# Nanobody variants against the toxin RelE

The target was the addiction module toxin RelE from Chitinophagaceae.

Target sequence: MSYEIVLQSEAIWDLQEAFDWYENRKKGLGFEFIEELESGYLKISEHPLRYPPINTQFRRIRINRFPYLVVYEVEGNSVIINSVRHVKRKPKY

Starting nanobody, numbered sequentially along the chain: QLQLVESGGGLVQAGGSMRLSCAASRNVDAYIVGWHRQAPGKQRELVAKIFRQYTDYADSVKGRFTISRDNTKNTVYLQMNSLKVEDTAVYYCAAYDFSTGLTYWGQGTQVTVSS

Backbone model:
Amino acid sequence: MSYEIVLQSEAIWDLQEAFDWYENRKKGLGFEFIEELESGYLKISEHPLRYPPINTQFRRIRINRFPYLVVYEVEGNSVIINSVRHVKRKPKY
Amino acid sequence: QLQLVESGGGLVQAGGSMRLSCAASRNVDAYIVGWHRQAPGKQRELVAKIFRQYTDYADSVKGRFTISRDNTKNTVYLQMNSLKVEDTAVYYCAAYDFSTGLTYWGQGTQVTVSS
């Protein structure tokens, strides 16, 4: 049985911003980004505890092809996606 | 839960035109909405996608099909021109929900192109 995925508001905003950025660089690239993100969600939903935690609460996975991380936690039968962020976002420019 | 209902399919002569509608139970601006099709004995394939002002098409339909949205009616359209027998399929509307990572599907509408 796979886990239910639920995105927090910040994560939804992050991935829509990323979509806009990629799609404005090349037609279709934003849609490709979402496809790779969806593939990442499938991996997490099937085996959410397989990936090593980054602290006592959060885990992360990098999606294919794009320099983005999905940061998540597991609560019961749900995976809560806390952020979808560029690998260099924390130094924040 | 988002619900999608396709309509507008039917029988059409090759070279003709047809417009499919996908009526949604709520505003679809926050979703990536697409049309897919499945011909007998074949796998379902993507035809077109729309998200906000952005569109993308399968190579096999570029220049012939146009996807559009009317937010006042919560409806996504697929205008199909210069139809070919190979366009015969069941056409499905689908919407990807960013907040859940789930795709919601309609029931499909049959399009038959006769020579």

All structures and effects on binding described here came from computational predictions, and none was measured.

## 1. R to T at position 52

The first mutant swapped the binder's R52, a CDR2 residue that formed a salt bridge with the target's D20, for threonine. It was disfavored by the calculation relative to the starting design. No reliable binding pose emerged, but threonine, being short and neutral, presumably could not replace the charge pair.

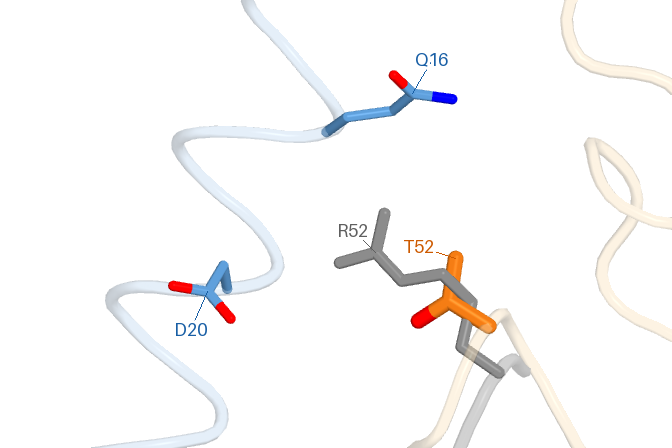
The R to T swap at binder position 52, with the old side chain in gray, the new one in orange and target Q16 and D20 in blue. Dashes in these pictures mark polar contacts in a single prediction; some don't hold up in repeat predictions, and the text doesn't count them.

## 2. Y to W at position 54

Tryptophan replaced Y54 in CDR2, whose ring lay against the target's F19, E23 and F31. This mutant was a poorer predicted binder than the start. Its placement on the target was uncertain, so it is only a guess that the larger ring fitted badly.

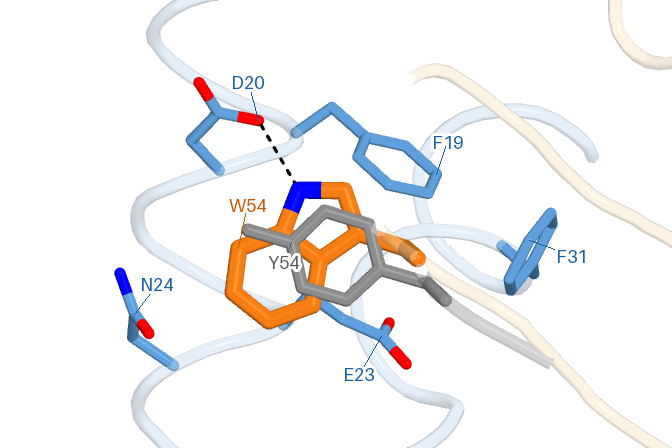
The Y to W swap at binder position 54, with target F19, D20, E23, N24 and F31.

## 3. Y to F at position 54

The same tyrosine became phenylalanine, keeping the ring that met target F19, E23 and F31 but dropping the hydroxyl. The calculation disfavored the swap and gave no dependable pose. Since only the hydroxyl differed, that group probably mattered beside the target's polar side chains.

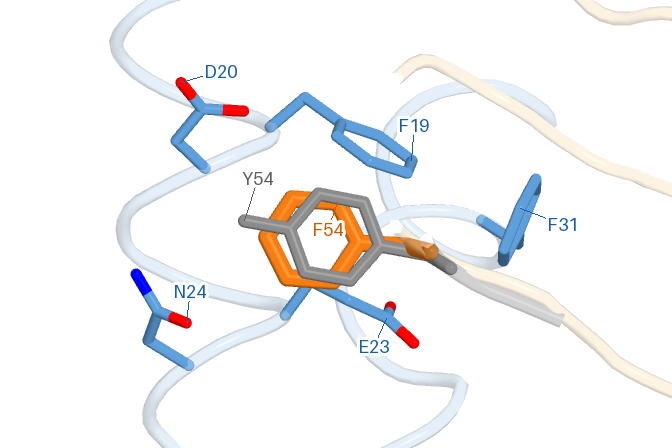
The Y to F swap at binder position 54, with target F19, D20, E23, N24 and F31.

## 4. F to I at position 51

The binder's F51, also in CDR2, rested on target F19 and F31 and was swapped for isoleucine. The result was a poorer predicted binder. The complex was too uncertain to yield contacts, though a branched side chain may match those two aromatic rings less well than another flat ring does.

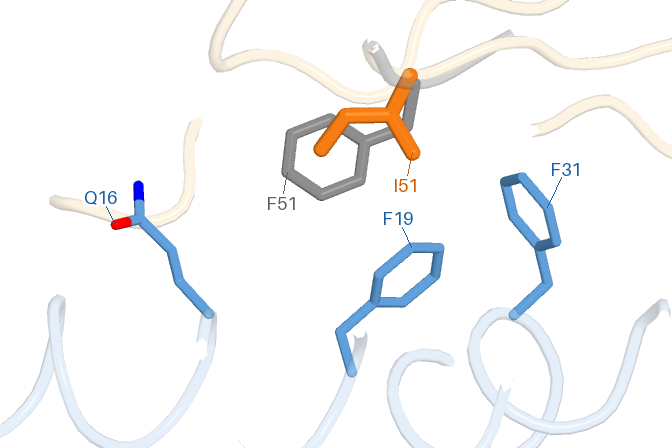
The F to I swap at binder position 51, with target Q16, F19 and F31.

## 5. R to L at position 52

Leucine took the place of R52, the binder's salt-bridge partner for target D20. This mutant was disfavored, leaving the start as the best design so far. No trustworthy pose was found. Leucine and threonine both lack a positive charge, which suggested a shared cause.

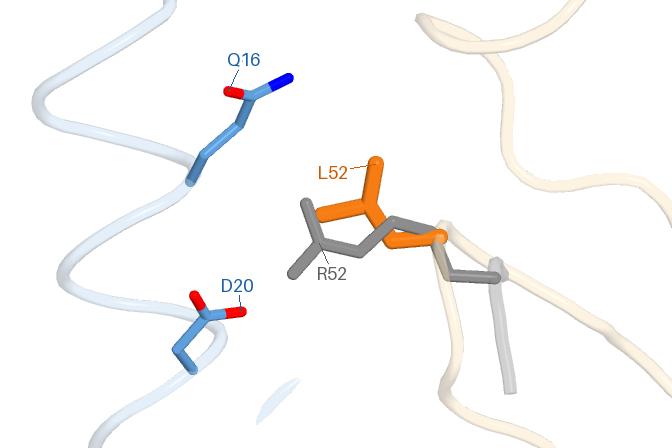
The R to L swap at binder position 52, with target Q16 and D20.

## 6. G to A at position 101

In CDR3, alanine replaced G101, which only grazed the target's L7, E38 and Y41. The mutant was a far better predicted binder and became the best design so far. A101 packed against target I5 and Y41. Its methyl group probably filled a small gap, and replacing glycine may also have steadied the loop.

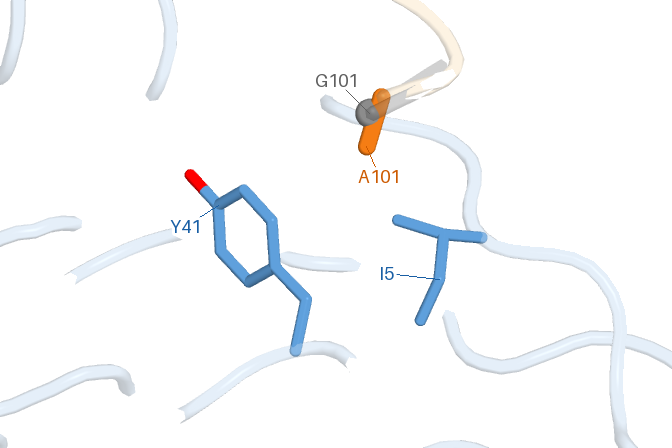
The G to A swap at binder position 101, with target I5 and Y41.

## 7. Y to R at position 96

With A101 carried forward, arginine replaced Y96, a CDR3 residue lying against target I34 and E38. The calculation strongly disfavored this swap. R96 formed a salt bridge with E38 but no longer covered I34, and the binder's A101 lost its packing on target Y41. The new charge pair apparently could not make up for the ring's nonpolar contact.

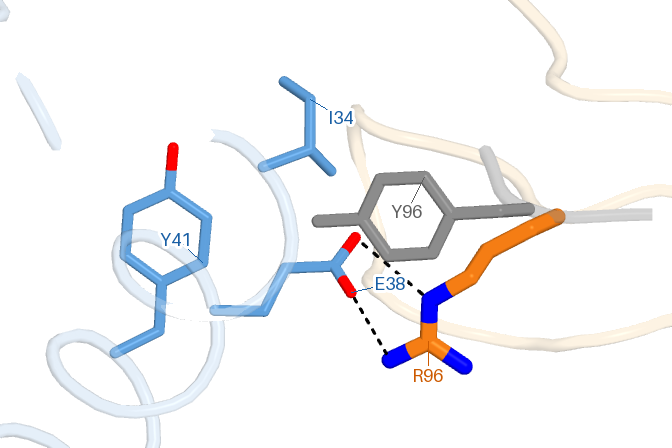
The Y to R swap at binder position 96, with target I34, E38 and Y41.

## 8. L to K at position 102

L102 in CDR3, which had no consistent contact with the target, was swapped for lysine. The mutant was favored by the calculation, so K102 joined A101 in the best design so far. The lysine formed a salt bridge with E4 on a target strand, probably putting an idle position to use.

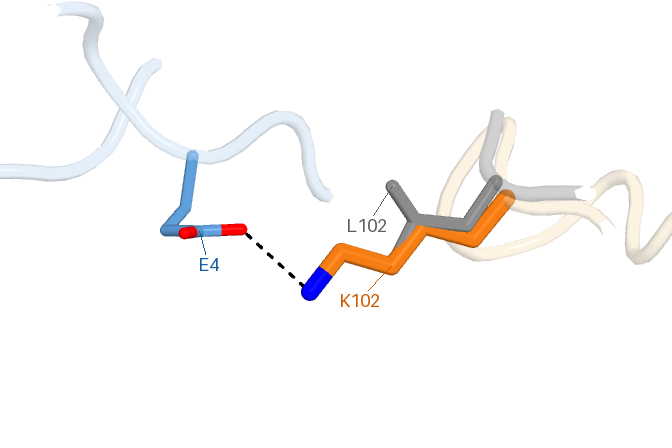
The L to K swap at binder position 102, with target E4.

## 9. D to L at position 56

Leucine replaced D56 in CDR2, an acidic residue that sat against target F31. This gave a better predicted binder, and L56 was kept alongside A101 and K102. The leucine contacted both G28 and F31 of the target. Target Q16 also gained a hydrogen bond from binder R52 and packing from binder F98, while a backbone hydrogen bond between binder T55 and target K27 disappeared. A nonpolar side chain likely suited the F31 ring better than a carboxylate, which is costly to shield from water.

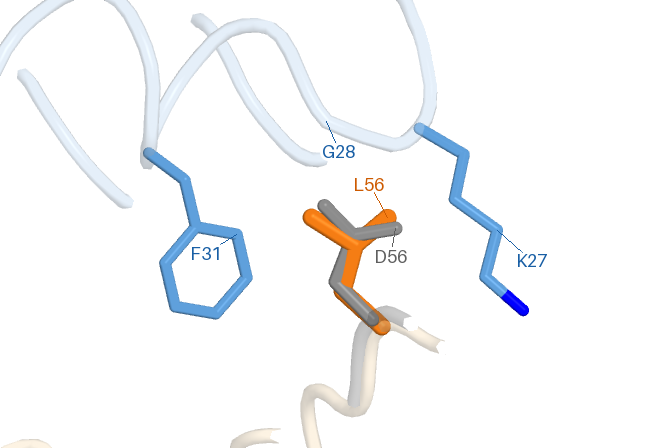
The D to L swap at binder position 56, with target K27, G28 and F31.

## 10. F to S at position 51

The binder's F51, by now touching target Q16, F19 and F31, was swapped for serine. The mutant was a much poorer predicted binder than the best design so far. S51 retained only F19. Binder R52 lost its bonds to target Q16 and D20, and binder Y54 lost a hydrogen bond to D20, although binder S99 gained contact with target I12. Together with the isoleucine result, this suggested that the ring both packed well and positioned its neighbors.

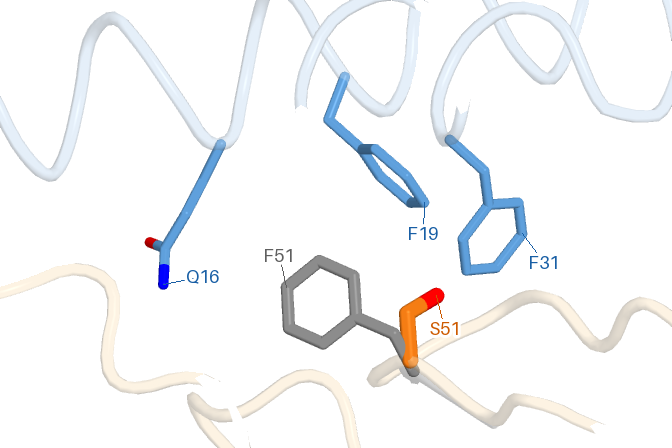
The F to S swap at binder position 51, with target Q16, F19 and F31.

## 11. Y to T at position 54

Threonine replaced the binder's Y54, which at this stage lay against target F19, D20, E23 and F31 and hydrogen-bonded to D20 and N24. The swap was strongly disfavored. T54 still touched F19, E23 and F31, but hydrogen-bonded to E23 instead. Binder R52 settled against target F19 and D20, binder F51 and R52 both let go of target Q16, and binder Y96 lost target I34. All three swaps here fitted the idea that the site needed a hydroxyl held out at the length of a tyrosine ring.

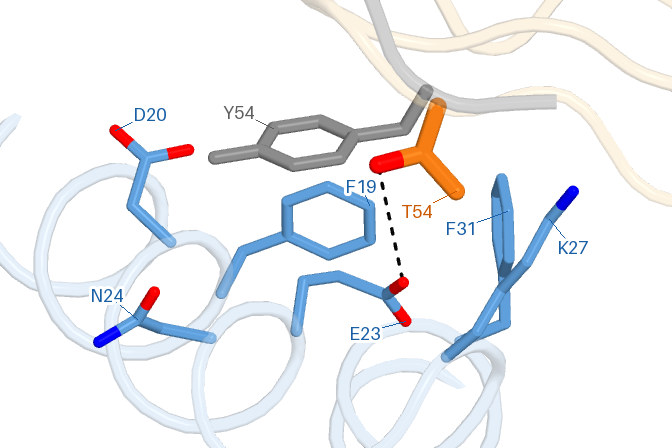
The Y to T swap at binder position 54, with target F19, D20, E23, N24, K27 and F31.

## 12. R to G at position 52

Glycine replaced the binder's R52, which had a hydrogen bond to target Q16 as well as its salt bridge with D20. The outcome was a far poorer predicted binder. G52 made no lasting contact, and binder F98 came away from Q16. As with threonine and leucine, the missing charge and reach were the likely cause, perhaps compounded by a looser backbone.

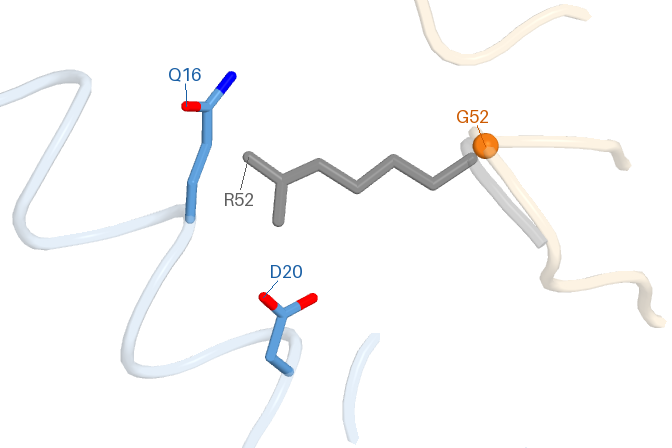
The R to G swap at binder position 52, with target Q16 and D20.

## 13. T to V at position 100

T100 in CDR3, which just brushed target I5 and L7, became the similarly shaped valine. Predicted binding was essentially unchanged, and T100 stayed. V100 touched the same residues just as lightly, so trading a hydroxyl for a methyl seemed to matter little here.

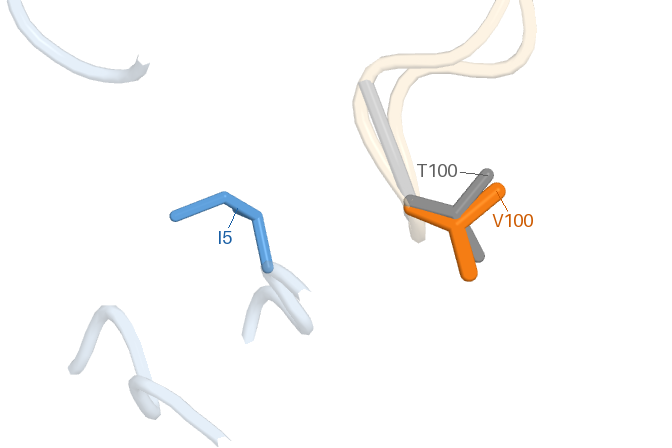
The T to V swap at binder position 100, with target I5.

## 14. S to R at position 99

Arginine replaced S99 in CDR3, whose backbone was hydrogen-bonded to the backbone of target L7. The calculation disfavored this mutant. R99 kept that bond and added packing against target I12, but binder R52 and F98 both lost their contacts with target Q16. The bulkier side chain may have nudged the binder off its other partners.

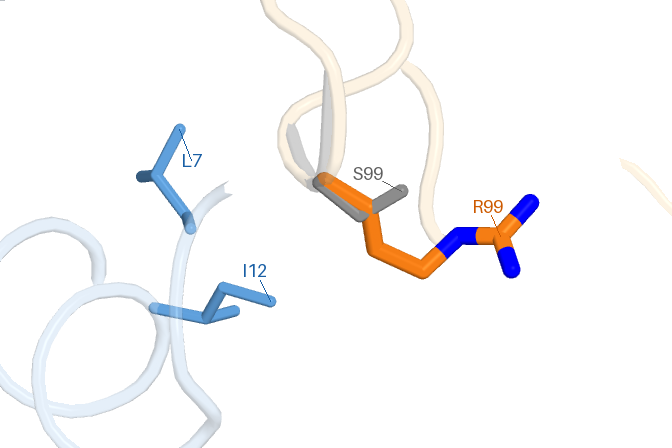
The S to R swap at binder position 99, with target L7 and I12.

## 15. K to W at position 49

K49 in CDR2 lay along target F31 and formed a salt bridge with E35. Swapping it for tryptophan produced a much poorer predicted binder. W49 still met F31, but the salt bridge was gone, as were binder F51's packing on F31 and the hydrogen bonds from binder R52 and Y54 to target Q16 and N24, respectively. Besides removing the charge, the large ring probably crowded its neighbors.

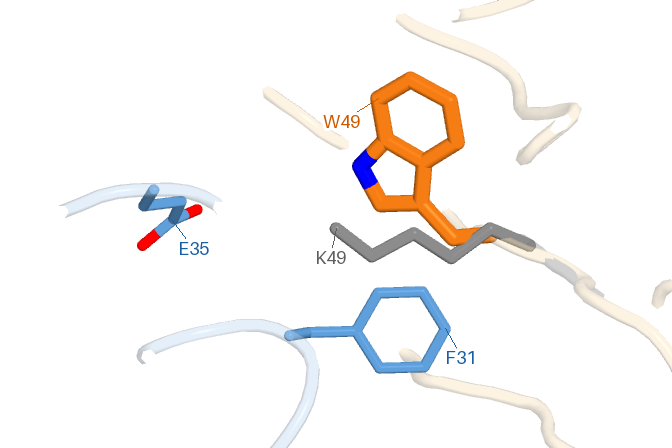
The K to W swap at binder position 49, with target F31 and E35.

## 16. K to I at position 49

The same lysine, with its contacts to target F31 and E35, was next swapped for isoleucine. This mutant was disfavored, though less heavily than the tryptophan one. I49 kept F31 without the salt bridge. Binder R52 and F98 lost target Q16, and binder Y54 no longer packed against target D20. Nonpolar contact alone thus seemed insufficient at this position.

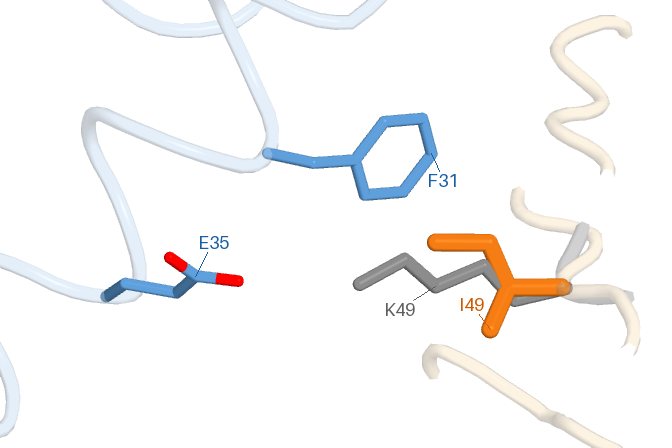
The K to I swap at binder position 49, with target F31 and E35.

## 17. A to M at position 101

Methionine replaced the binder's A101, which in the best design so far rested on target Y41. The calculation strongly disfavored the swap. M101 reached target I5, L7 and Y41, yet binder F51 and R52 lost target Q16, and binder Y54 lost its packing on target D20. The space likely had room for a methyl group, while a longer chain shifted the binder at the expense of CDR2.

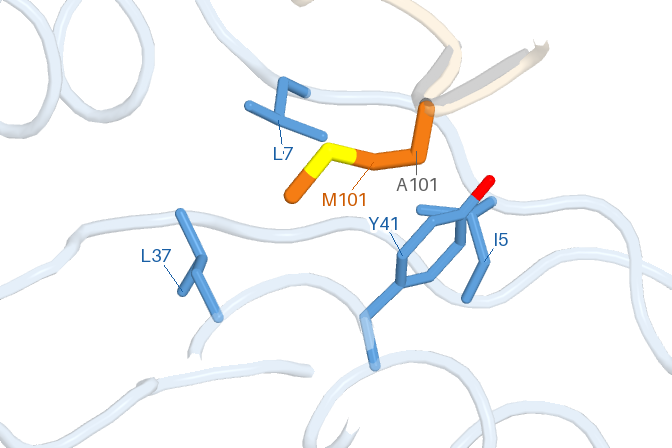
The A to M swap at binder position 101, with target I5, L7, L37 and Y41.

## The best design and what the target wants

The best design overall combined G to A at position 101, L to K at position 102 and D to L at position 56. It was a far better predicted binder than the start, and its interface was modelled with confidence.

Final sequence: QLQLVESGGGLVQAGGSMRLSCAASRNVDAYIVGWHRQAPGKQRELVAKIFRQYTLYADSVKGRFTISRDNTKNTVYLQMNSLKVEDTAVYYCAAYDFSTAKTYWGQGTQVTVSS

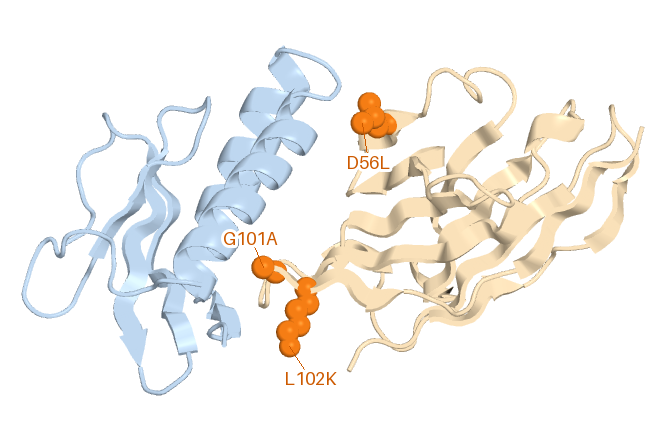
The whole final complex, with the target in pale blue, the binder in pale orange and the side chains that differ from the start as orange spheres.

The predictions favored a binder that covered the nonpolar helical surface around target F19, F31 and I34. That meant aromatic rings at binder positions 51 and 96, specifically tyrosine at 54, and leucine over aspartate at 56. Binder I32 and F98 also packed on this surface but were not varied.

Around that patch, the calculation preferred long, positive side chains opposite the target's acids: binder K49 for E35 and binder R52 for D20. Lysine was also favored at binder position 102, although its salt bridge with target E4 was not among the final design's main contacts. Beside the target's strand, small binder residues were preferred, with serine at 99 pairing through its backbone and alanine at 101 outperforming both glycine and methionine.

The swaps to avoid, by these predictions, were those that removed the charge at binder position 49 or 52, replaced the rings at 51, 54 or 96, or put long side chains at 99 or 101, where new local contacts came with losses elsewhere in the interface.